# An antibody Fv against an acidic site on a halobacterial phosphopantetheine-binding protein

A surface crowded with carboxylates is difficult to bind. Each one holds water tightly, and a partner that displaces this water must supply charges or hydrogen bonds in its place. The phosphopantetheine-binding protein from Halobacteria poses this problem, with aspartates and glutamates surrounding a small nonpolar patch. All structures and binding effects described here are computed, and none has been measured.

Target sequence: MSTTTESTVDEIVAERLGLAESAFDDETRFEEDVDAESLDLVELAEAVEATVGVHVPDEDLADLETVGEFKAYVAERA

Starting design: VH: EVQLVESGGGLVQPGGSLRLSCAASGFSVRLYAVHWVRQSPGKGLEWVARIDSLLRRPRYADSVKGRFTISADTSKNTAYLQMNSLRAEDTAIYYCSRMVRRVFDPEAYWGQGTLVTVSS VL: DIQMTQSPILLSASVGDRVTITCRASQDISNRLAWYQQRTNGSPRLLIYSASNLGSGVPSRFSGSRSGTDFTLTISSLQPEDIADYYCQQDYRGLYTFGAGTKVEIK

Predicted structure:
């Protein structure tokens, strides 16, 4: 069950992007909806690796458009 | 210690092409977006393009869409602007820039500019 | 398209004067507005980011404010080195637009 992992990723996303968890959902797009930049995504991936132990390489990170896609990626590899 | 250095400007005929380079030092183009901004003689600043290496969708001003292509080579820490189908109105000084990041980045950096002249 | 209407185009003032430059956005852009200074033959220099925050190394006589879609750059006491062109710039949702600019000169 990945609910705890997904909940942890939600907390990391909220913290790194400076958002309330109520301000985004799985359909939220990093670039278009919250103006994320490459540094934001790199820092997000680093925080996930430190907390959950899942490595997200740049080539995979670049293909993860939404919060939901990012959460699924991490949950599948946790 | 952050520097951006533009090169590749010159004189070109209408319909021609040029490729501009923006060599960055003191930061990584993998992590920070690079912009091109131009300034026609005696006129104001006009944003041209942005590339952010992990966000695979470069952005362009409407005035250059379909004619200009921005790219980056992270191994050389360099951004490029390929300018095709050049017109007289593209004559300008072209700056590359690392603009203010939306969170906790109170600094912006600009190169010295490179002149592009499109004339018969 | 977000348009930035900047005024005045030309501003003549005396040393020591309080100077105000305005930009109006054609739609809500939150606080996503920066102010730049450009001296003759120079590259642009950041003055204000996020509408009201002072850029690194910028003298405290510069300040920025926002009221809805109206943004203001203020120079509390104009100095000779402040002779320059000034531009506002929005970056809301990955789109970038500069105002037309304001030339500031000493009369």
């Amino acid at each position: 069950m990945s609910t705890t992992t997904e909940s942890t990723v939600d907390e990391i996303v909220a913290e790194r992007l400076g958002l309330a968890e109520s301000a985004f959902d799985d359909e939220t797009r990093f670039e278009e909806d919250v103006d994320a930049e490459s540094l934001d995504l790199v820092e997000l991936a680093e925080a996930v690796e430190a907390t959950v132990g899942v490595h997200v390489p740049d080539e995979d990170l670049a293909d993860l458009e939404t919060v939901g896609e990012f959460k699924a990626y991490v949950a599948e590899r946790a | 210690e952050v520097q951006l250095v533009e090169s590749g400007g010159g004189l070109v005929q209408p319909g021609g092409s040029l490729r501009l380079s923006c060599a960055a030092s003191g930061f990584s183009v993998r992590l920070y977006a690079v912009h091109w901004v131009r300034q026609s003689p005696g006129k104001g600043l006009e944003w041209v393009a942005r590339i952010d290496s992990l966000l695979r969708r470069p952005r362009y001003a409407d005035s250059v869409k379909g004619r200009f292509t921005i790219s980056a080579d992270t191994s050389k820490n360099t951004a490029y602007l390929q300018m095709n189908s050049l017109r007289a109105e593209d004559t300008a000084i072209y700056y590359c820039s690392r603009m203010v990041r939306r969170v906790f980045d109170p600094e912006a950096y600009w190169g010295q500019g490179t002149l592009v002249t499109v004339s018969s | 398209d977000i348009q930035m209407t900047q005024s005045p185009i030309l501003l003549s003032a005396s040393v020591g004067d309080r100077v105000t430059i305005t930009c109006r956005a054609s739609q809500d852009i939150s606080n996503r507005l920066a102010w730049y200074q450009q001296r003759t033959n120079g590259s642009p220099r950041l003055l204000i980011y996020s509408a009201s925050n002072l850029g690194s190394g910028v003298p405290s006589r510069f300040s920025g404010s926002r009221s809805g879609t109206d943004f203001t750059l203020t120079i509390s006491s104009l100095q000779p080195e402040d002779i320059a062109d000034y531009y506002c710039q929005q970056d809301y949702r990955g789109l970038y637009t500069f105002g037309a600019g304001t030339k500031v000169e000493i009369k």

Each chain is numbered sequentially, without an antibody numbering scheme. Binder residues carry the label VH or VL, and unlabelled residues belong to the target.

In the starting model, CDR-H1 covers Leu39 and Val42, while CDR-H2 hydrogen-bonds to Ser38. Arginines from the VH loops pair with Glu31, Glu32, Asp40, Asp58 and Asp63.

## 1. VH Ser53Thr

With VH Ser53Thr, the prediction is essentially unchanged. Serine and threonine both merely graze Ser38 from this CDR-H2 position, so the added methyl group finds little to do. Elsewhere, VH Arg101 gains a salt bridge to Glu43 and VH Arg56 leaves Ala62, with no net benefit. The starting design stays.

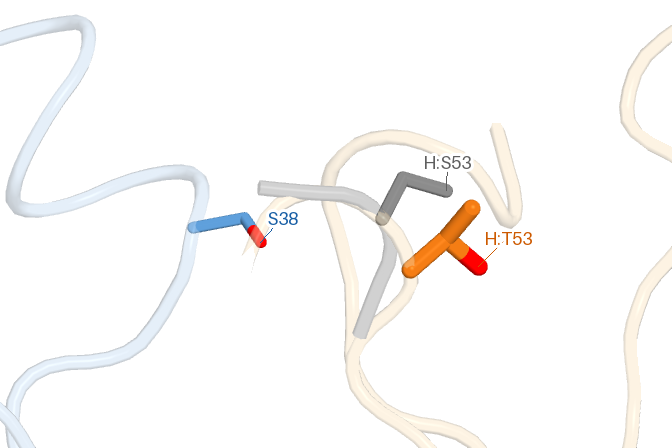
VH Ser53Thr beside Ser38, with the old side chain in gray, the new one in orange and the target in blue. The close-ups each come from a single predicted structure, whose polar contacts are dashed; the discussion ignores those that don't recur across predictions.

## 2. VH Arg56Met

VH Arg56Met comes out behind in the prediction. The CDR-H2 arginine lies against Ala62 and forms a salt bridge with Asp63. Methionine keeps a long, flexible chain but cannot form that ion pair, which may explain the loss. The variant's placement is too uncertain to reveal its own contacts.

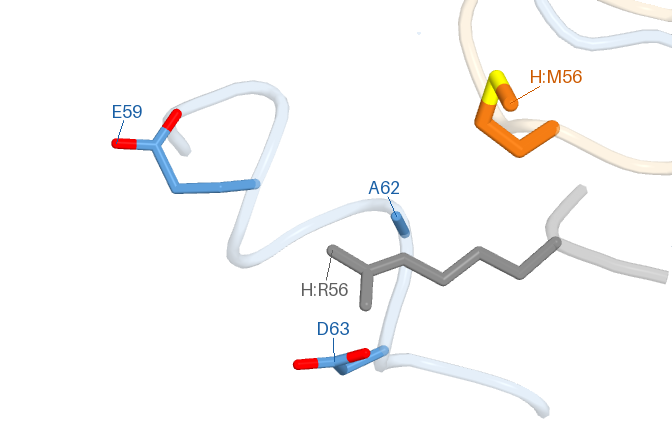
VH Arg56Met with Glu59, Ala62 and Asp63.

## 3. VH Leu31Ile, Tyr32Trp and Arg56Phe

Together, VH Leu31Ile, Tyr32Trp and Arg56Phe rank level with the starting design, which is retained. The binder shifts on the target. In CDR-H1, VH Ile31 only brushes Ser38 and Leu39, lacking the leucine's backbone hydrogen bond, while VH Trp32 still meets Leu39. VH Phe56 gives up Asp63 and settles against Glu31, Ala36, Glu37, Ser38 and Leu41. New packing may offset the lost contacts, so a charge at VH position 56 is apparently not required in every setting.

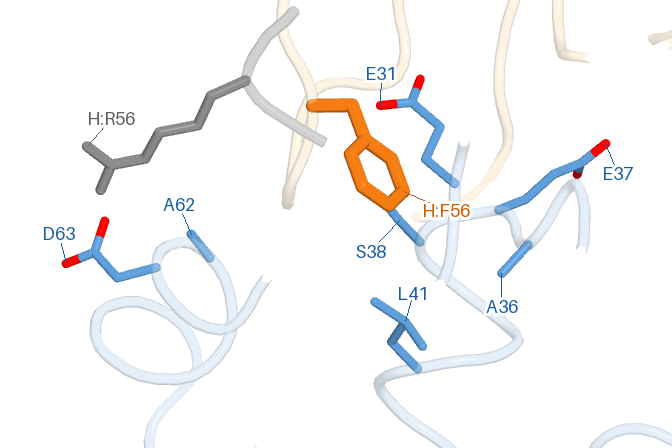
VH Arg56Phe with Glu31, Ala36, Glu37, Ser38, Leu41, Ala62 and Asp63.

## 4. VH Leu31Asn, Asp52Gln and Leu54Tyr

Predicted affinity decreases sharply with VH Leu31Asn, Asp52Gln and Leu54Tyr. The original residues hold the center of the site: VH Leu31 covers Leu39 and Val42, and VH Asp52 and the VH Leu54 backbone hydrogen-bond to Ser38. Added polarity over the patch or added bulk near Ser38 could be responsible, but no reliable pose emerges and the substitutions cannot be judged separately.

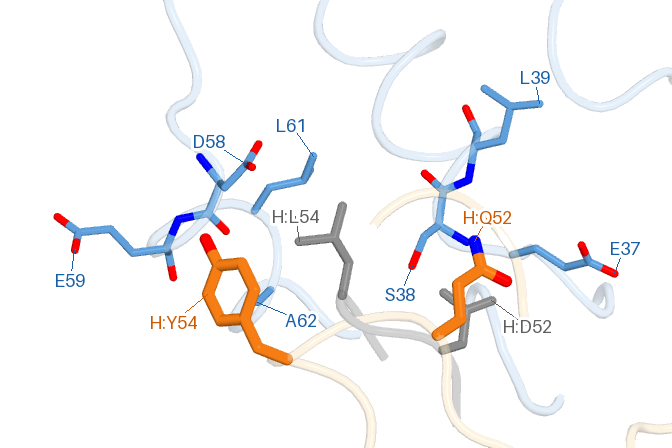
VH Leu54Tyr and Asp52Gln, laid onto the earlier design's pose, near Glu37, Ser38, Leu39 and Asp58.

## 5. VH Leu31Phe, VH Arg50Trp and VL Gly94Ala

The variant combining VH Leu31Phe, VH Arg50Trp and VL Gly94Ala ranks lower. Beyond the leucine's contacts, little is at stake: VH Arg50 in CDR-H2 skims Glu31 and Glu37, and VL Gly94 in CDR-L3 skims Asp35. All three replacements are bulkier, so crowding is plausible, although the model cannot place the variant well enough to confirm it.

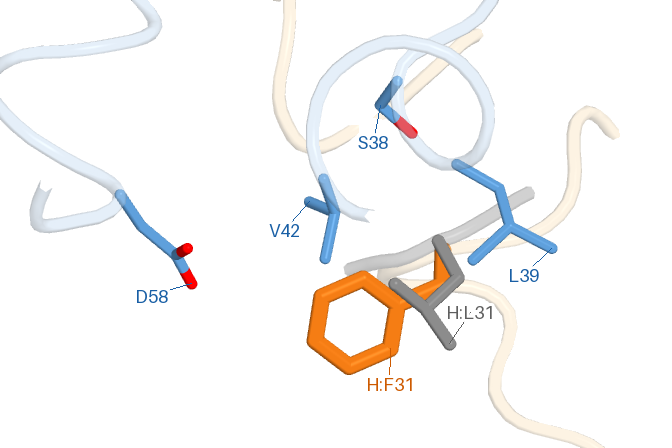
VH Leu31Phe with Ser38, Leu39, Val42 and Asp58.

## 6. VH Arg102Ser

The modelled interaction gets weaker with VH Arg102Ser. This CDR-H3 arginine rests against Asp35 without a defined salt bridge. Serine lacks both its reach and its attraction to an acidic surface, and either could matter. The variant has no dependable pose.

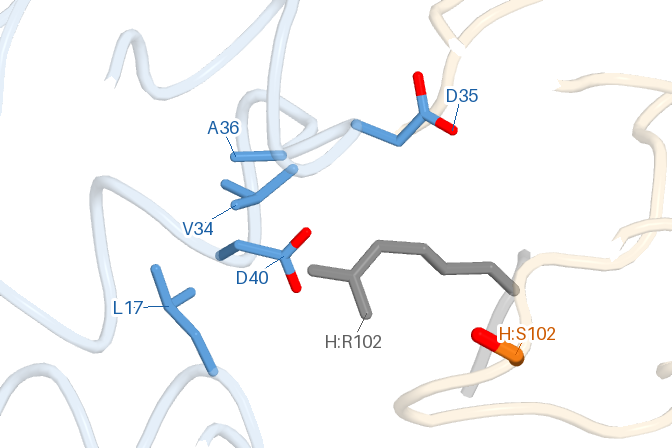
VH Arg102Ser with Leu17, Val34, Asp35, Ala36 and Asp40.

## 7. VL Asp91Arg

VL Asp91Arg comes out ahead in the prediction. The CDR-L3 aspartate makes no stable contact, whereas arginine forms salt bridges with Asp35 and Glu37. Reversing the charge probably helps by both removing repulsion and adding attraction. VH Arg102 and VL Arg32 also gain hydrogen bonds to the backbone of Leu17 and Asp33, respectively, although VL Arg93 now approaches the like-charged Arg29. This variant becomes the best design so far.

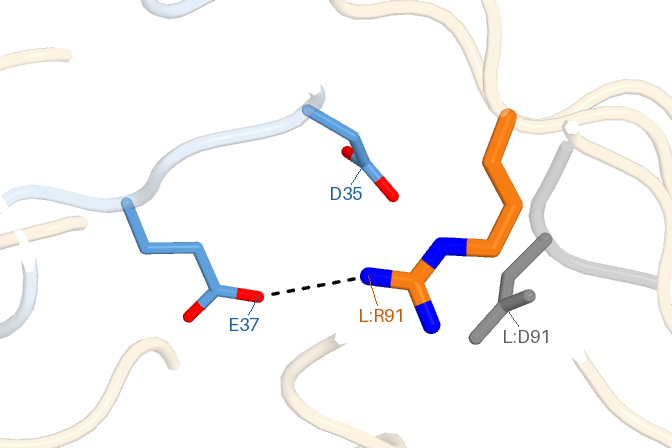
VL Asp91Arg with Asp35 and Glu37.

## 8. VH Leu31Ile

On its own, VH Leu31Ile lowers predicted affinity. Both isomers lie against Leu39, so the direct contact does not explain the result. Isoleucine branches closer to the backbone and may seat the loop differently; farther away, VL Arg32 loses its hydrogen bond to Asp33. Leucine is kept.

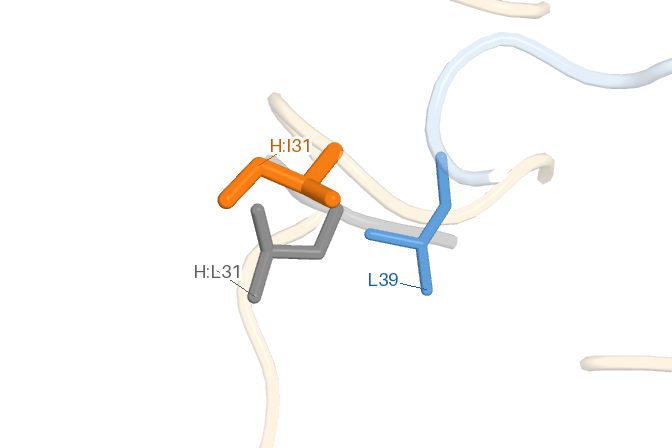
VH Leu31Ile beside Leu39.

## 9. VH Phe104Asn

VH Phe104Asn neither gains nor loses appreciably. The CDR-H3 ring makes only glancing contact with Arg16 and Glu43, and asparagine makes no lasting contact. The position appears peripheral, and the substitution is not adopted.

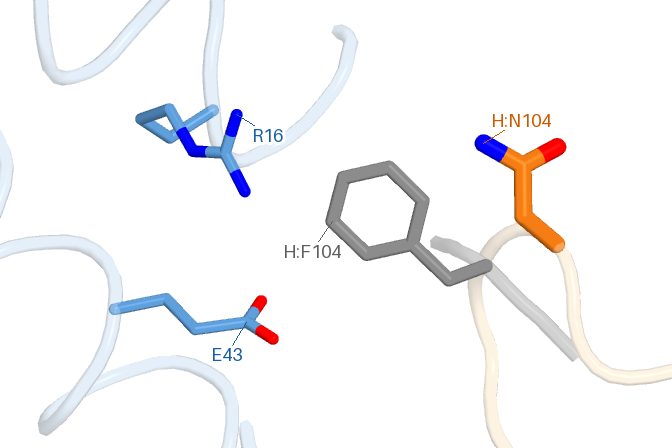
VH Phe104Asn with Arg16 and Glu43.

## 10. VH Arg50Leu

Predicted affinity holds steady with VH Arg50Leu. In the best design so far, this arginine pairs with Glu31, whereas leucine has no settled partner. VH Arg56 takes over the salt bridge, however, and VH Leu55 reaches Val42. A neighboring cation can apparently cover for a missing one. VH Arg50 remains.

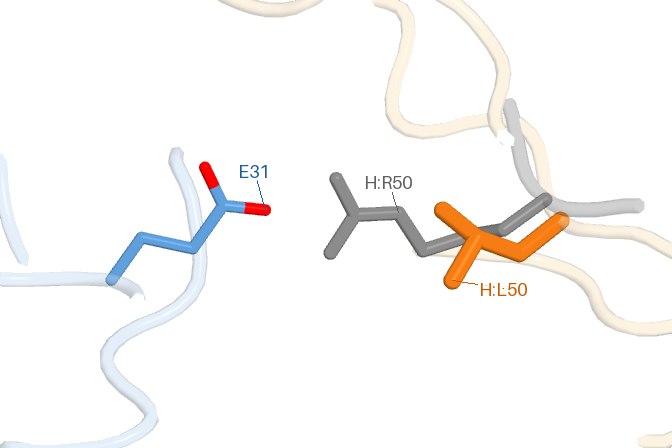
VH Arg50Leu beside Glu31.

## 11. VL Gly94Ser

VL Gly94Ser ranks about the same and is set aside. Glycine has no persistent contact here, while serine touches Glu31 and hydrogen-bonds to it. The new bond may do little more than repay the cost of displacing water.

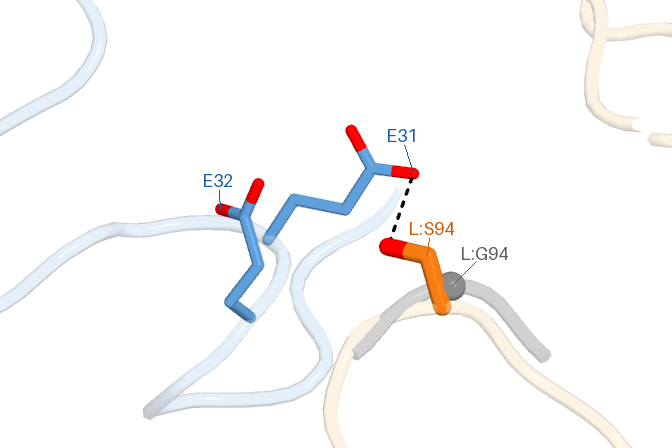
VL Gly94Ser with Glu31 and Glu32.

## 12. VH Arg57Lys

Predicted affinity increases with VH Arg57Lys. The CDR-H2 arginine is only just within reach of Glu31, and lysine holds no consistent contact. Meanwhile VH Arg56 gains a salt bridge to Glu31, and VH Leu31 loses its packing against Leu39. The smaller cation may leave its neighbor more room, but the contacts offer no clear explanation. The substitution is carried forward.

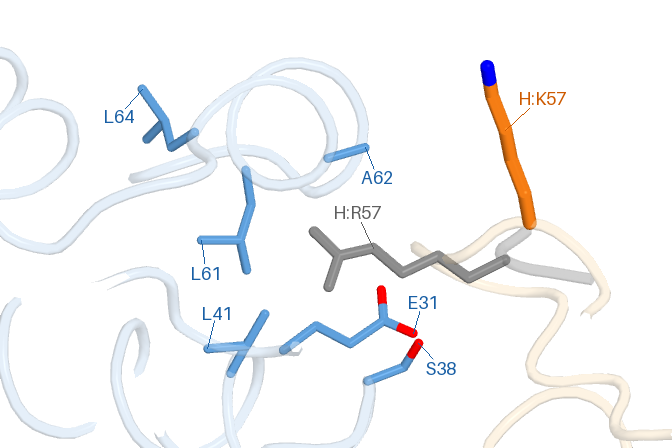
VH Arg57Lys with Glu31, Ser38, Leu41, Leu61, Ala62 and Leu64.

## 13. VH Asp52Asn, VH Pro58Glu and VL Ala51Gly

With VH Asp52Asn, VH Pro58Glu and VL Ala51Gly, the modelled interaction gets much stronger. VH Asp52 hydrogen-bonds to Ser38 but holds a negative charge close to Glu37. Asparagine, similar in shape and neutral, keeps the bond to the Ser38 backbone, lies against Glu37 and adds a hydrogen bond to Glu31. VH Leu31 regains its packing and backbone bond with Leu39, and VH Arg30 pairs with Asp58.

VH position 58 in CDR-H2 and VL position 51 in CDR-L2 make no stable target contact before or after. Relief of charge repulsion is an attractive explanation, but these two could act through loop shape, so the gain belongs to the set. All three are kept.

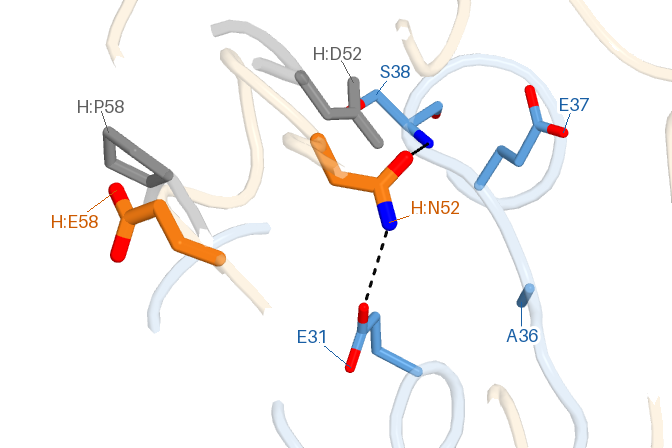
VH Asp52Asn and Pro58Glu with Glu31, Ala36, Glu37 and Ser38.

## 14. VH Asn52Asp, Arg56Gly and Lys57Arg

VH Asn52Asp, Arg56Gly and Lys57Arg together fall far behind in the prediction. The restored aspartate bonds to Ser38 but not Glu31, and glycine forfeits the Asp63 salt bridge. VH Lys57, which in the best design so far pairs with Glu32 and Glu65, gives way to an arginine paired with Glu31. VH Leu31 also loses hold of Leu39. A less positive CDR-H2 probably suits this surface poorly, though no single substitution can be blamed.

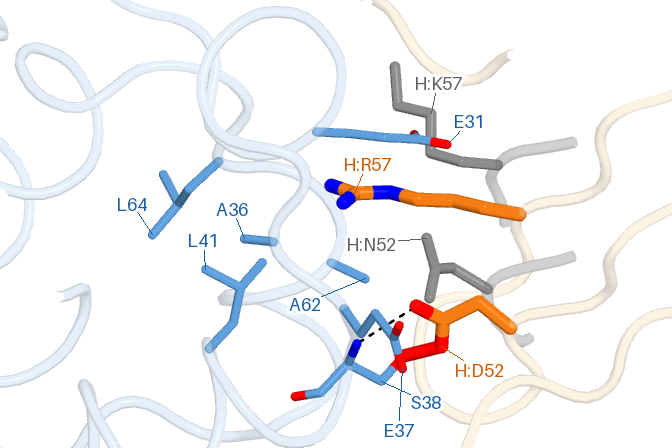
VH Asn52Asp and Lys57Arg near Glu31, Ala36, Glu37 and Ser38.

## 15. VH Arg59Tyr

VH Arg59Tyr ranks much lower. This CDR-H2 arginine grips Glu31 through both a salt bridge and a hydrogen bond to its backbone. Tyrosine still touches Glu31 and hydrogen-bonds to it, but offers no countercharge. The disturbance seems to spread, as VH Asn52 loses Glu37 and Ser38 and VH Arg50 loses its salt bridge to Asp35.

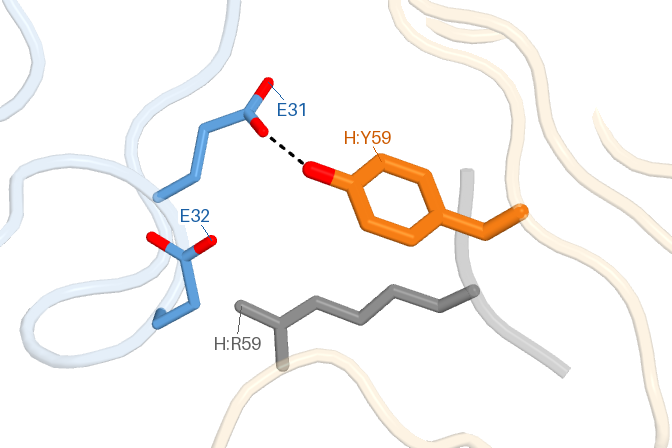
VH Arg59Tyr with Glu31 and Glu32.

## 16. VH Leu31Arg

VH Leu31Arg brings a large decrease in predicted affinity. Arginine preserves the packing and backbone bond with Leu39 and even reaches Val42, while VH Arg102 loses contact with Leu19. These contacts hardly account for the drop. One possible cost is placing a charge over nonpolar residues without a carboxylate partner. Leucine stays.

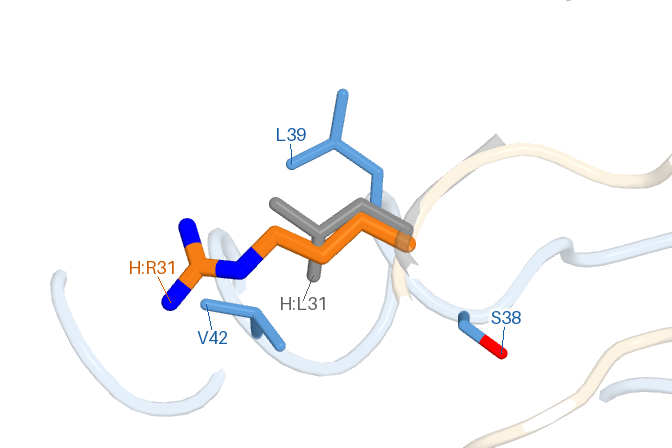
VH Leu31Arg with Ser38, Leu39 and Val42.

## What the target wants from a binder

Variant 13 is the best design overall and ranks far above the start, with a confidently predicted interface. It carries VH Asp52Asn, Arg57Lys and Pro58Glu, together with VL Ala51Gly and Asp91Arg.

Final design: VH: EVQLVESGGGLVQPGGSLRLSCAASGFSVRLYAVHWVRQSPGKGLEWVARINSLLRKERYADSVKGRFTISADTSKNTAYLQMNSLRAEDTAIYYCSRMVRRVFDPEAYWGQGTLVTVSS VL: DIQMTQSPILLSASVGDRVTITCRASQDISNRLAWYQQRTNGSPRLLIYSGSNLGSGVPSRFSGSRSGTDFTLTISSLQPEDIADYYCQQRYRGLYTFGAGTKVEIK

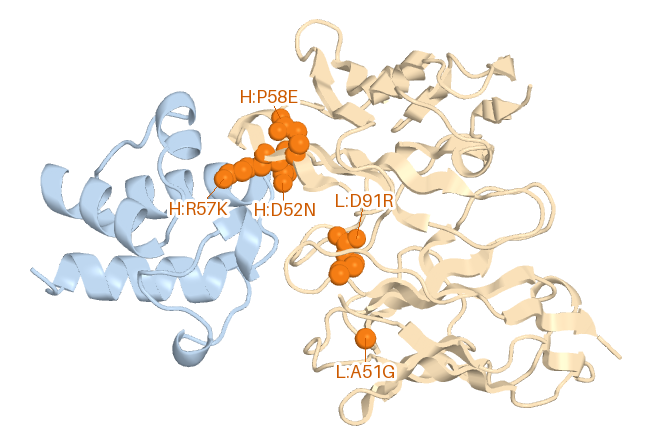
The final complex, with the target in pale blue, the binder in pale orange and side chains that differ from the start as orange spheres.

At the center, the predictions favor nonpolar packing and well-placed hydrogen bonds. VH Leu31 and Tyr32 cover Leu39, VH Leu55 meets Leu41, and the backbone of VH Leu54 and Leu55 bonds to Ser38. Beside Glu37, the favored design has a compact, neutral asparagine at VH position 52, although its benefit is never isolated.

Around this center, the predictions favor long, positive side chains. VH Arg59 holds Glu31, VH Arg56 meets Asp63, VH Lys57 meets Glu32 and Glu65, and VH Arg102 bonds to the backbone of Leu17 and Val34. VH Arg30 and Arg101 pair with further acids but are untested. Arginine is also preferred to aspartate at VL position 91, although its salt bridges do not persist in the final model, where VH Arg50 and VL Arg32 pair with Asp35.

The predictions argue against pointing carboxylates at the acidic loop around Asp35 and Glu37, and against replacing VH Arg59 with tyrosine, VH Arg102 with serine or VH Arg56 with methionine. They also disfavor charge or altered branching at VH position 31: even on so acidic a target, the nonpolar patch is best served by leucine among the residues tried.